# Interface mutations in a minibinder designed against acyloxyacyl hydrolase

The target is an acyloxyacyl hydrolase from Gammaproteobacteria, or possibly one domain of it: MKSIISLLTLTFSLCISLAHADNYVSDAKVDELIANMLLKNTLGLRYGSPSSKQVVPINTKEVYIQHRLHPITGSLITPAFELSVSQLNVGEEKGYVYGFGPAMSIPIGGSNGNLHFTAHGKVHYLTRDDFGRKRYGGPVQWTYGFGIKSNLTINTFASYMWQHMSNGDVYEYNPALETHTITLGINF

The starting design is a minibinder of 68 residues: MTEEEEGREKIAFLRRELKKVVNGIKKAQGITSDEGISNIDPAVTWDHMEALVAEFEAMAAARRAAAQ

A model of the two together, with the target as the first chain:
Amino acid sequence: MKSIISLLTLTFSLCISLAHADNYVSDAKVDELIANMLLKNTLGLRYGSPSSKQVVPINTKEVYIQHRLHPITGSLITPAFELSVSQLNVGEEKGYVYGFGPAMSIPIGGSNGNLHFTAHGKVHYLTRDDFGRKRYGGPVQWTYGFGIKSNLTINTFASYMWQHMSNGDVYEYNPALETHTITLGINF
Amino acid sequence: MTEEEEGREKIAFLRRELKKVVNGIKKAQGITSDEGISNIDPAVTWDHMEALVAEFEAMAAARRAAAQ
């Protein structure tokens, strides 16, 4: 009799505690929400390498800034604007790429709510489009990419993105470039 | 008070008040875990943050005026 009553009391207390715990927000999640509004600027470094075999080694090294805009009401989307400068290395040749365009992020969860889906679309301007063994057809290219961003601290993050750059067949040659891109960055 | 101290006080205030706001939204919408917080409209939390910043700035301005 007493053991059954004690067990029921303990079980009920535990259930009340678990239900109460489920209604609290973690400090990490609060920090994410504060950072989303107060740290709207991003400075990041991207390194990209081709997702498929290439006739010569190719990589990209990019510096970018983003500014986050007010989130779209009734959605999970936070828009942003990006400016970027990159070095495109193709074999022994190098050129530079200037880029600008919209970006977005959507929270997707994680144990601390730290994971986001990210995407961007940019117009790229190449200072050169002929790298000998690889020719991109013209200086104007379109880039889009998407991936996952993980916030590491209140103001630092890492991300992976897949990106596609092409000229949309506006020029004679359009080999395109698809890359795996790893990013480290800070928000401020 | 120094600018640095005011900045730290602002962050502490925002943390406390934003916790209350998010917990209130969770209760009103039946969200029972942090996992569900990603489904809260980000514009709502942004708007609440703006209101909280405005509230803090008003308190700071009143404090400065009282010190004159």

The site includes a target loop at N23–S26, the helix that follows it, and a second loop at L69–L76. Binder helix 1 lies along the first loop and the target helix, helix 2 meets target V25, S26, K29 and P107, and helix 3 spans the target helix and the second loop. All structures and binding outcomes here are predictions, with no experimental measurement behind them. Each variant is built from and compared with the best design so far, called the template.

## 1. R15E+K19G

On binder helix 1, R15 forms a salt bridge with target D31, while K19 pairs with target D27 and rests against V25 and V30. In the prediction, R15E+K19G seems to hurt binding severely. No reliable bound arrangement emerges. Glutamate probably repels target D31, and glycine removes a salt bridge while loosening the helix, but this variant cannot apportion the damage.

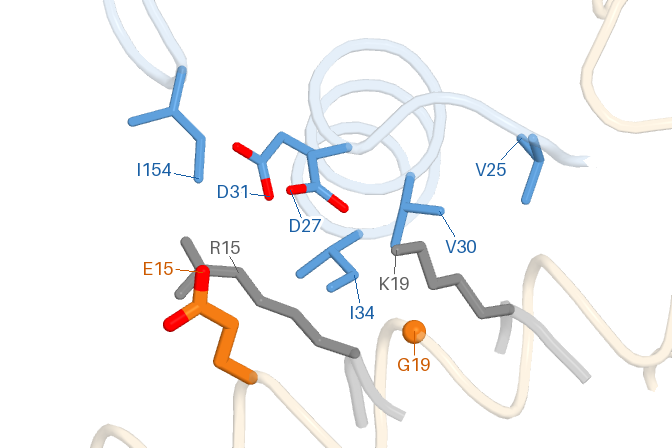
R15E+K19G laid onto the template's pose, with old side chains in gray, new ones in orange and target residues, including D27 and D31, in blue. In every panel, a dashed line is a polar contact in that particular model; a bond that most other predictions lack is treated as absent in the text.

## 2. I31L+T32H

Binder I31 and T32, in the loop after helix 1, only graze target N23. For the I31L+T32H variant, the computed strength of binding shrinks. Neither new residue keeps a steady contact; elsewhere, binder T45 gains target M37 and binder S38 loses target P107. The loop may help position the helices, though either mutation could be responsible.

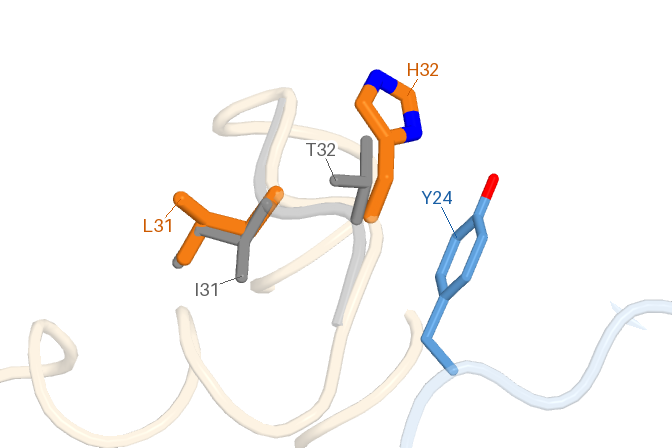
I31L+T32H near target Y24, with the earlier binder laid onto the new pose.

## 3. K26M+N39Q

Binder K26, in helix 1, touches target N23 and hydrogen-bonds to the Y24 backbone, while binder N39, in helix 2, brushes target L76. Predicted affinity for the K26M+N39Q variant goes up sharply, and it becomes the template.

M26 lies against target Y24 and V25, whereas Q39 still only brushes L76. Helix 1 also gains contacts: binder L14 with target I34, binder N23 with the target D22 backbone, and binder K27 with target Y24. Methionine's flexible, nonpolar chain plausibly suits the tyrosine and valine surface, but neither mutation is tested alone, so the credit belongs to the pair.

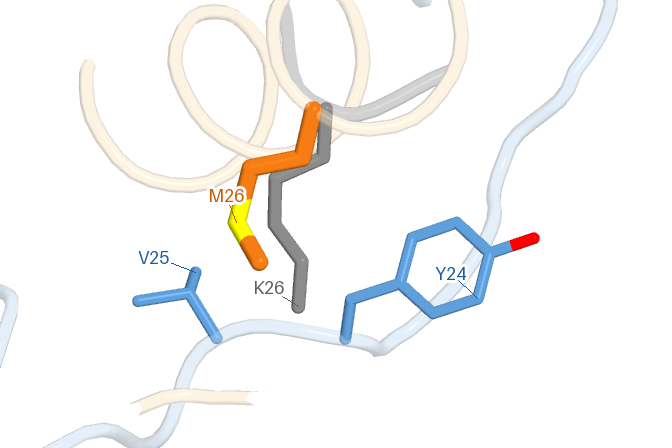
K26M beside target Y24 and V25, with the earlier binder laid onto the new pose.

## 4. D41L

Binder D41, in the loop before helix 3, hydrogen-bonds to the backbone of target G74. Under D41L, the interface is expected to become much weaker. The binder can no longer be placed with confidence. A leucine side chain cannot form hydrogen bonds, so it probably leaves this stretch of target backbone without a partner.

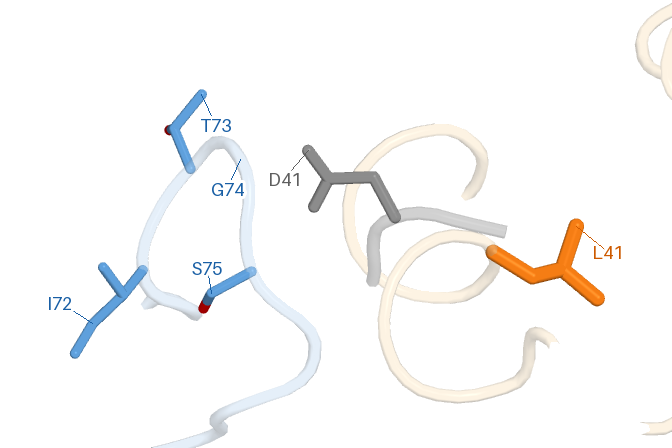
D41L laid onto the template's pose, beside target I72, T73, G74 and S75.

## 5. T32I

In the template, binder loop residue T32 makes only glancing contact with target Y24. Of the template and the T32I variant, the better predicted binder is the template, by a wide margin. The variant has no dependable pose, which so faint an original contact does not explain. Threonine's hydroxyl may help shape the loop, a reading that also fits I31L+T32H.

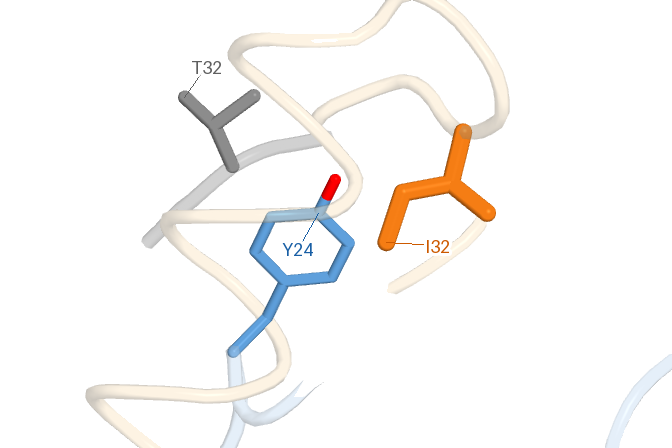
T32I laid onto the template's pose, near target Y24.

## 6. K20P+N23E

On helix 1, binder K20 scarcely reaches target S17, while binder N23 hydrogen-bonds to the backbone of target D22, Y24 and V25. As modelled, K20P+N23E appears to hurt binding greatly, leaving no credible complex. Proline likely disrupts the helix, and glutamate lacks asparagine's hydrogen-bond donor and brings negative charge near target D22. Either could suffice.

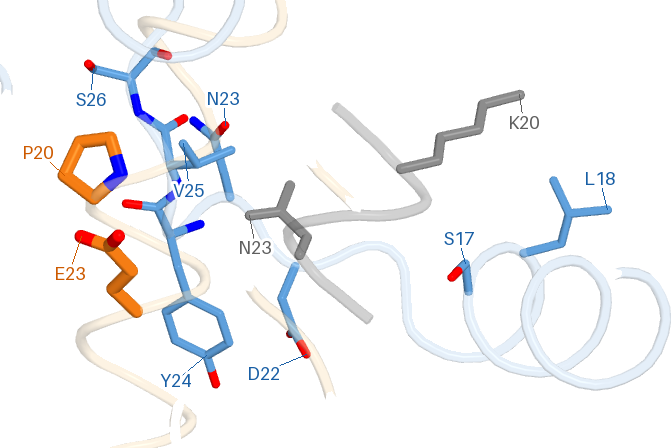
K20P+N23E laid onto the template's pose, with target residues including S17, D22, Y24 and V25.

## 7. L14K+S38R

Binder L14, in helix 1, rests on target I34, and binder S38, in helix 2, touches target P107. For the L14K+S38R variant, the predicted strength of binding shrinks drastically, and its placement is uncertain. Lysine puts a charge at a hydrophobic contact, while arginine may crowd target P107 or repel target K29. The two effects cannot be separated.

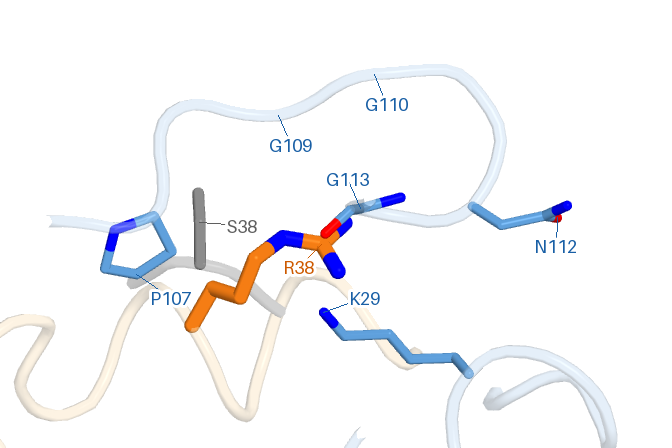
S38R laid onto the template's pose, with target residues including K29, P107 and N112.

## 8. R15E+D41P

Binder R15 pairs with target D31 and leans on I34, while binder D41 bonds to the target G74 backbone. Predicted affinity for the R15E+D41P variant goes down steeply. With no trustworthy pose to inspect, charge repulsion at position 15 and a stiffened loop lacking its hydrogen bond are both plausible causes. R15E again comes with a second mutation, so its own cost is unknown.

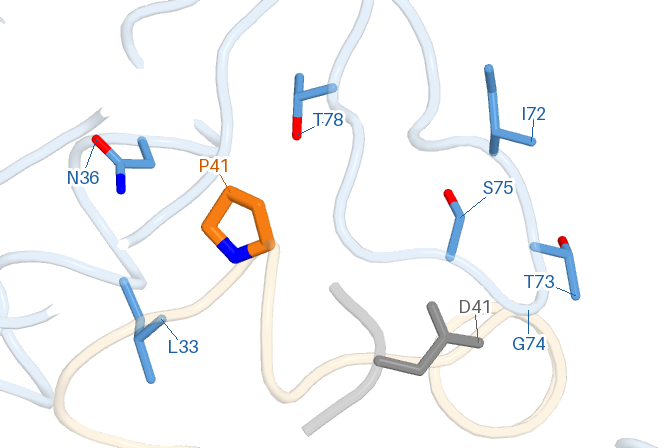
D41P laid onto the template's pose, with target residues including L33 and I72–S75.

## 9. K19G

Binder K19 forms a salt bridge with target D27, hydrogen-bonds to target N23 and lies across target V25 and V30. Under K19G, the modelled interface becomes far weaker, with no well-defined bound position. This mutation is thus damaging even without R15E. Lysine probably contributes through both its charged tip and its hydrocarbon stem, and glycine may also destabilize helix 1.

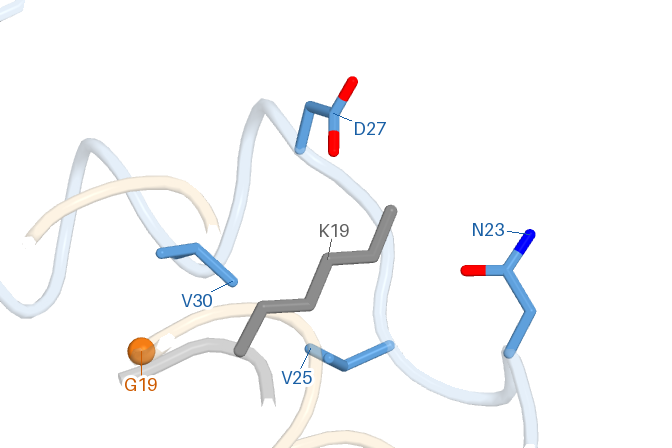
K19G laid onto the template's pose, beside target N23, V25, D27 and V30.

## 10. I37V

Binder I37, in helix 2, sits against target V25 and K29. Between the template and the I37V variant, the prediction favors the variant, which becomes the new template. V37 touches the same residues, so the contacts do not explain the gain. Being shorter by one carbon, valine may fit more comfortably while preserving the hydrophobic contact.

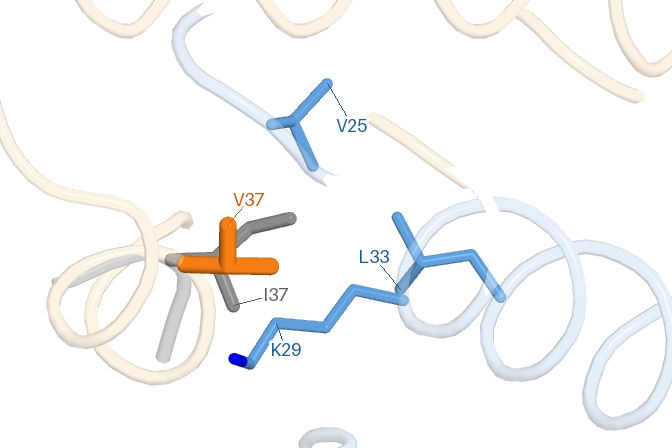
I37V with target V25, K29 and L33.

## 11. T45I

Binder T45, in helix 3, lightly touches target L33. The computed result suggests that T45I helps binding, and the mutation is carried forward.

I45 still only skims L33, but the binder shifts on the target. Binder L18 gains target L33, and binder K19 trades target V25 for packing and a hydrogen bond with Y24. Binder R15 loses its packing on target D31 while keeping the salt bridge, and binder N23 loses its bond to the target Y24 backbone. The benefit may come from this resettling around a more hydrophobic side chain.

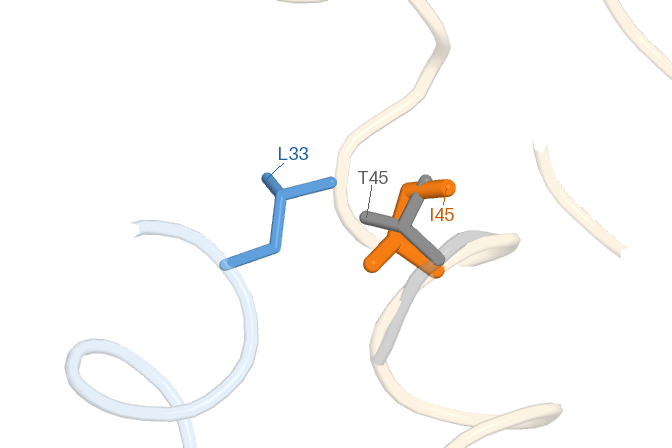
T45I beside target L33.

## 12. A51P

Binder A51, in helix 3, has no lasting contact with the target. For the A51P variant, the predicted strength of binding persists at about the same level, and the template is kept. P51 also makes no steady contact. Binder I11, L14 and L18 gain target I154, L38 and I34, respectively, while hydrogen bonds to target N23 and Y24 are lost. Proline usually strains a helix, but here it may be tolerated because it lies past the main contacts of helix 3.

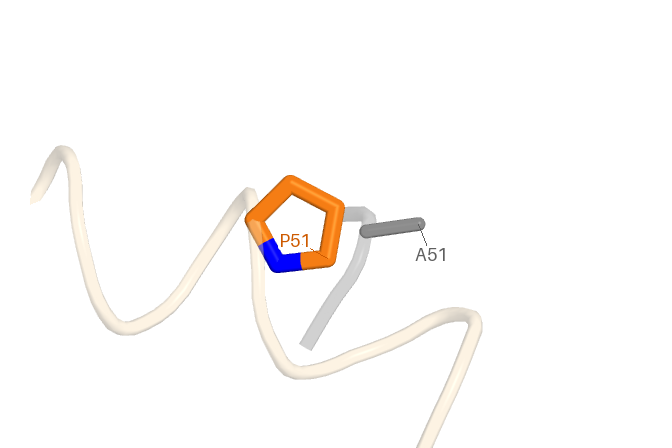
A51P, with no target residue close enough to be drawn.

## 13. M26E

Binder M26 covers target N23, Y24 and V25, and its backbone hydrogen-bonds to that N23. Predicted affinity for the M26E variant falls a long way, and no convincing complex forms. Burying a carboxylate against this largely nonpolar surface is probably costly. The original lysine, though also charged, has a longer hydrocarbon stem and can donate a hydrogen bond to the target backbone.

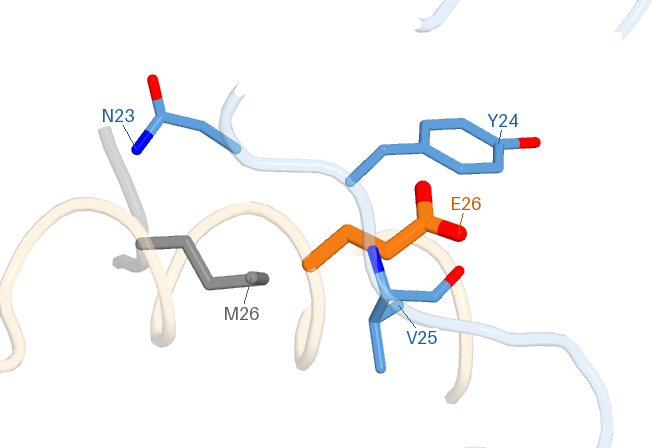
M26E laid onto the template's pose, beside target N23, Y24 and V25.

## 14. R15K

Binder R15 holds its salt bridge with target D31 and contacts target I34. Under R15K, the interface is predicted to become neither appreciably stronger nor weaker, so the template retains arginine. K15 preserves both interactions and also touches target D27. Positive charge on a long side chain seems to matter more here than arginine's particular shape.

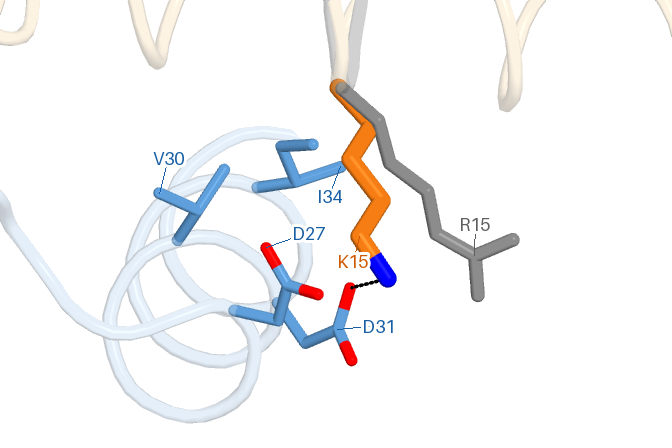
R15K with target D27, V30, D31 and I34, the earlier binder laid onto the new pose.

## 15. D34A

Binder D34, in helix 2, hydrogen-bonds to the backbone and side chain of target S26 and touches target K29. Of the two designs, the template is expected to bind better than the D34A variant. A34 merely grazes target Y24, and binder K19 and M26 lose their hydrogen bonds to target Y24 and N23, respectively. The aspartate likely fastens helix 2 to the target loop in a way that a methyl group cannot.

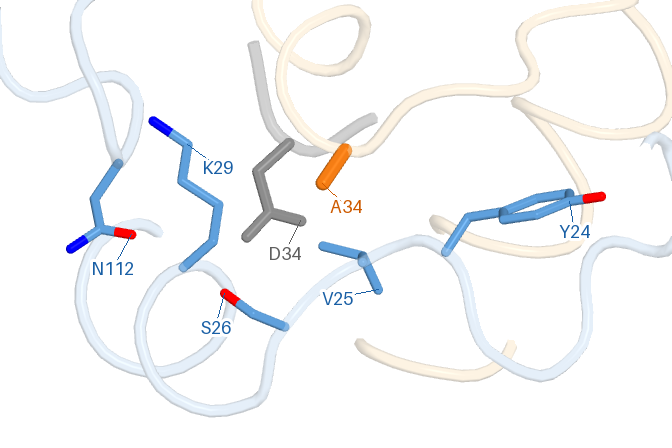
D34A with target Y24, V25, S26, K29 and N112.

## 16. Q39W

Binder Q39 hydrogen-bonds to the backbone of target P107 in the current template. In the model, Q39W seems roughly neutral for binding and is not adopted. W39 lies against target L76, P107 and I108, while binder K19 moves from target Y24 to V25 and binder M26 loses its backbone bond to target N23. Added nonpolar contact may offset the lost hydrogen bonds.

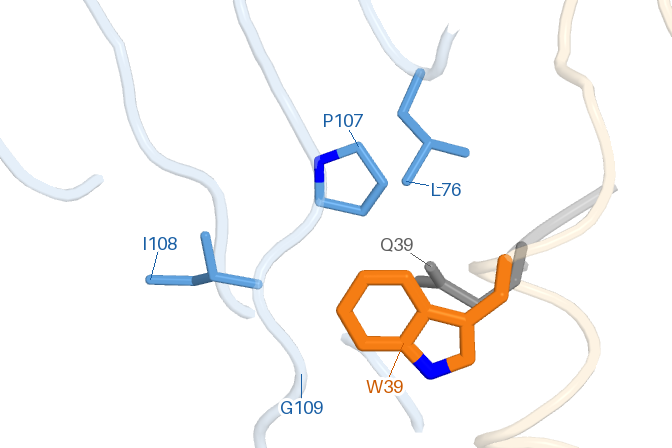
Q39W with target L76, P107, I108 and G109.

## 17. D41Q

Binder D41 links its loop to the target G74 backbone through a hydrogen bond. For the D41Q variant, the computed strength of binding holds about steady, leaving the template unchanged. Q41 keeps the bond and also packs against G74, amid gains and losses elsewhere. Taken with D41L, this suggests that the position needs hydrogen bonding more than negative charge.

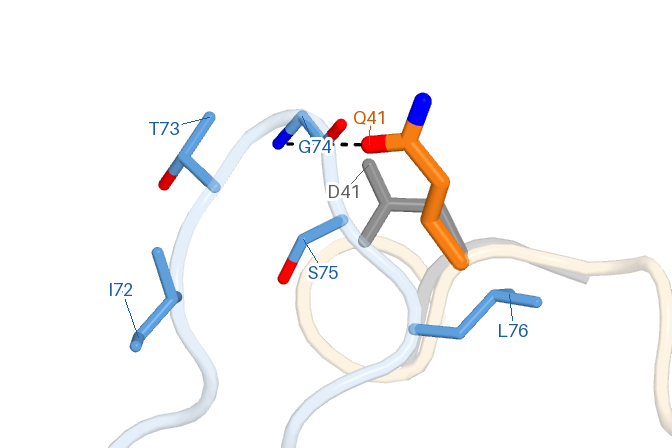
D41Q beside the target loop from I72 to L76.

## 18. V37D

Binder V37 nestles against target V25 and K29. Predicted affinity for the V37D variant drops heavily, and the binder has no reliable placement. Although aspartate could in principle pair with target K29, the position apparently needs nonpolar contact with V25 and the lysine's stem, which both isoleucine and valine can supply.

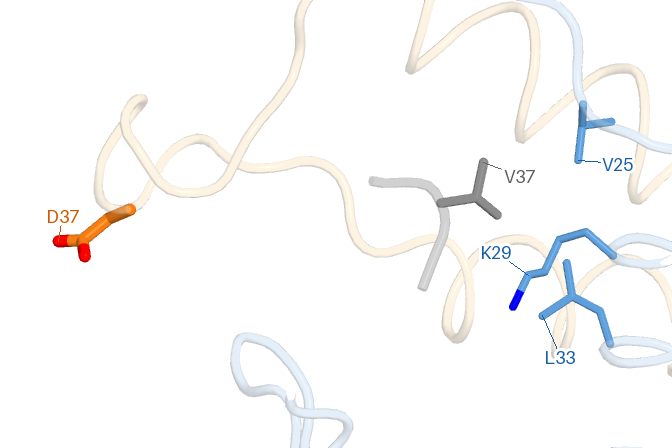
V37D laid onto the template's pose, beside target V25, K29 and L33.

## The resulting design and the target's preferences

The best design carries K26M+I37V+N39Q+T45I and is predicted to bind far better than the start, with a confidently modelled interface: MTEEEEGREKIAFLRRELKKVVNGIMKAQGITSDEGVSQIDPAVIWDHMEALVAEFEAMAAARRAAAQ

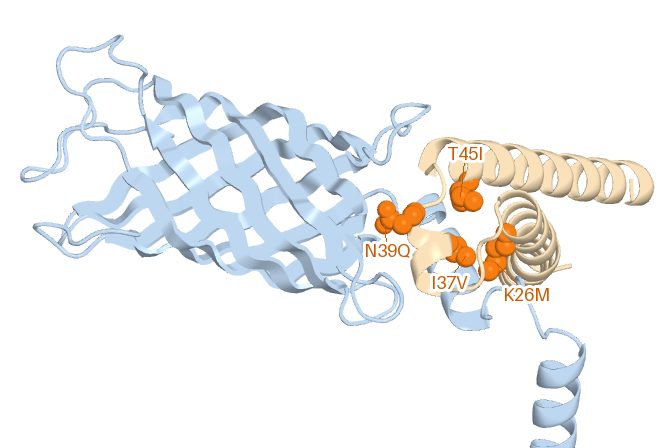
The final complex, with the target in pale blue, the binder in pale orange and side chains that differ from the start as orange spheres.

The predictions favor a binder that covers the target's nonpolar surface from Y24 and V25 to I34 and M37, with polar contacts around it. On binder helix 1, they favor arginine or lysine at 15 opposite target D31, lysine at 19 opposite target D27, and methionine at 26 against target Y24 and V25. Binder L14 and N23 also look worth keeping, although the evidence for them, like the gain with M26, comes from paired mutations.

Further along the binder, the preferred residues are aspartate at 34 for target S26, a compact hydrophobic side chain at 37, a hydrogen-bonding aspartate or glutamine at 41 for target G74, and isoleucine over threonine at 45. Position 39 accepts glutamine or tryptophan. Binder P42, W46 and M49 provide further modelled packing around target P71 and M37, but no variant tests them.

The predictions argue against acidic residues at binder positions 26 and 37, and probably 15, as well as glycine at 19, alanine at 34 and leucine at 41. They also favor leaving binder T32 in place, since a loop residue with almost no target contact can still be costly to change.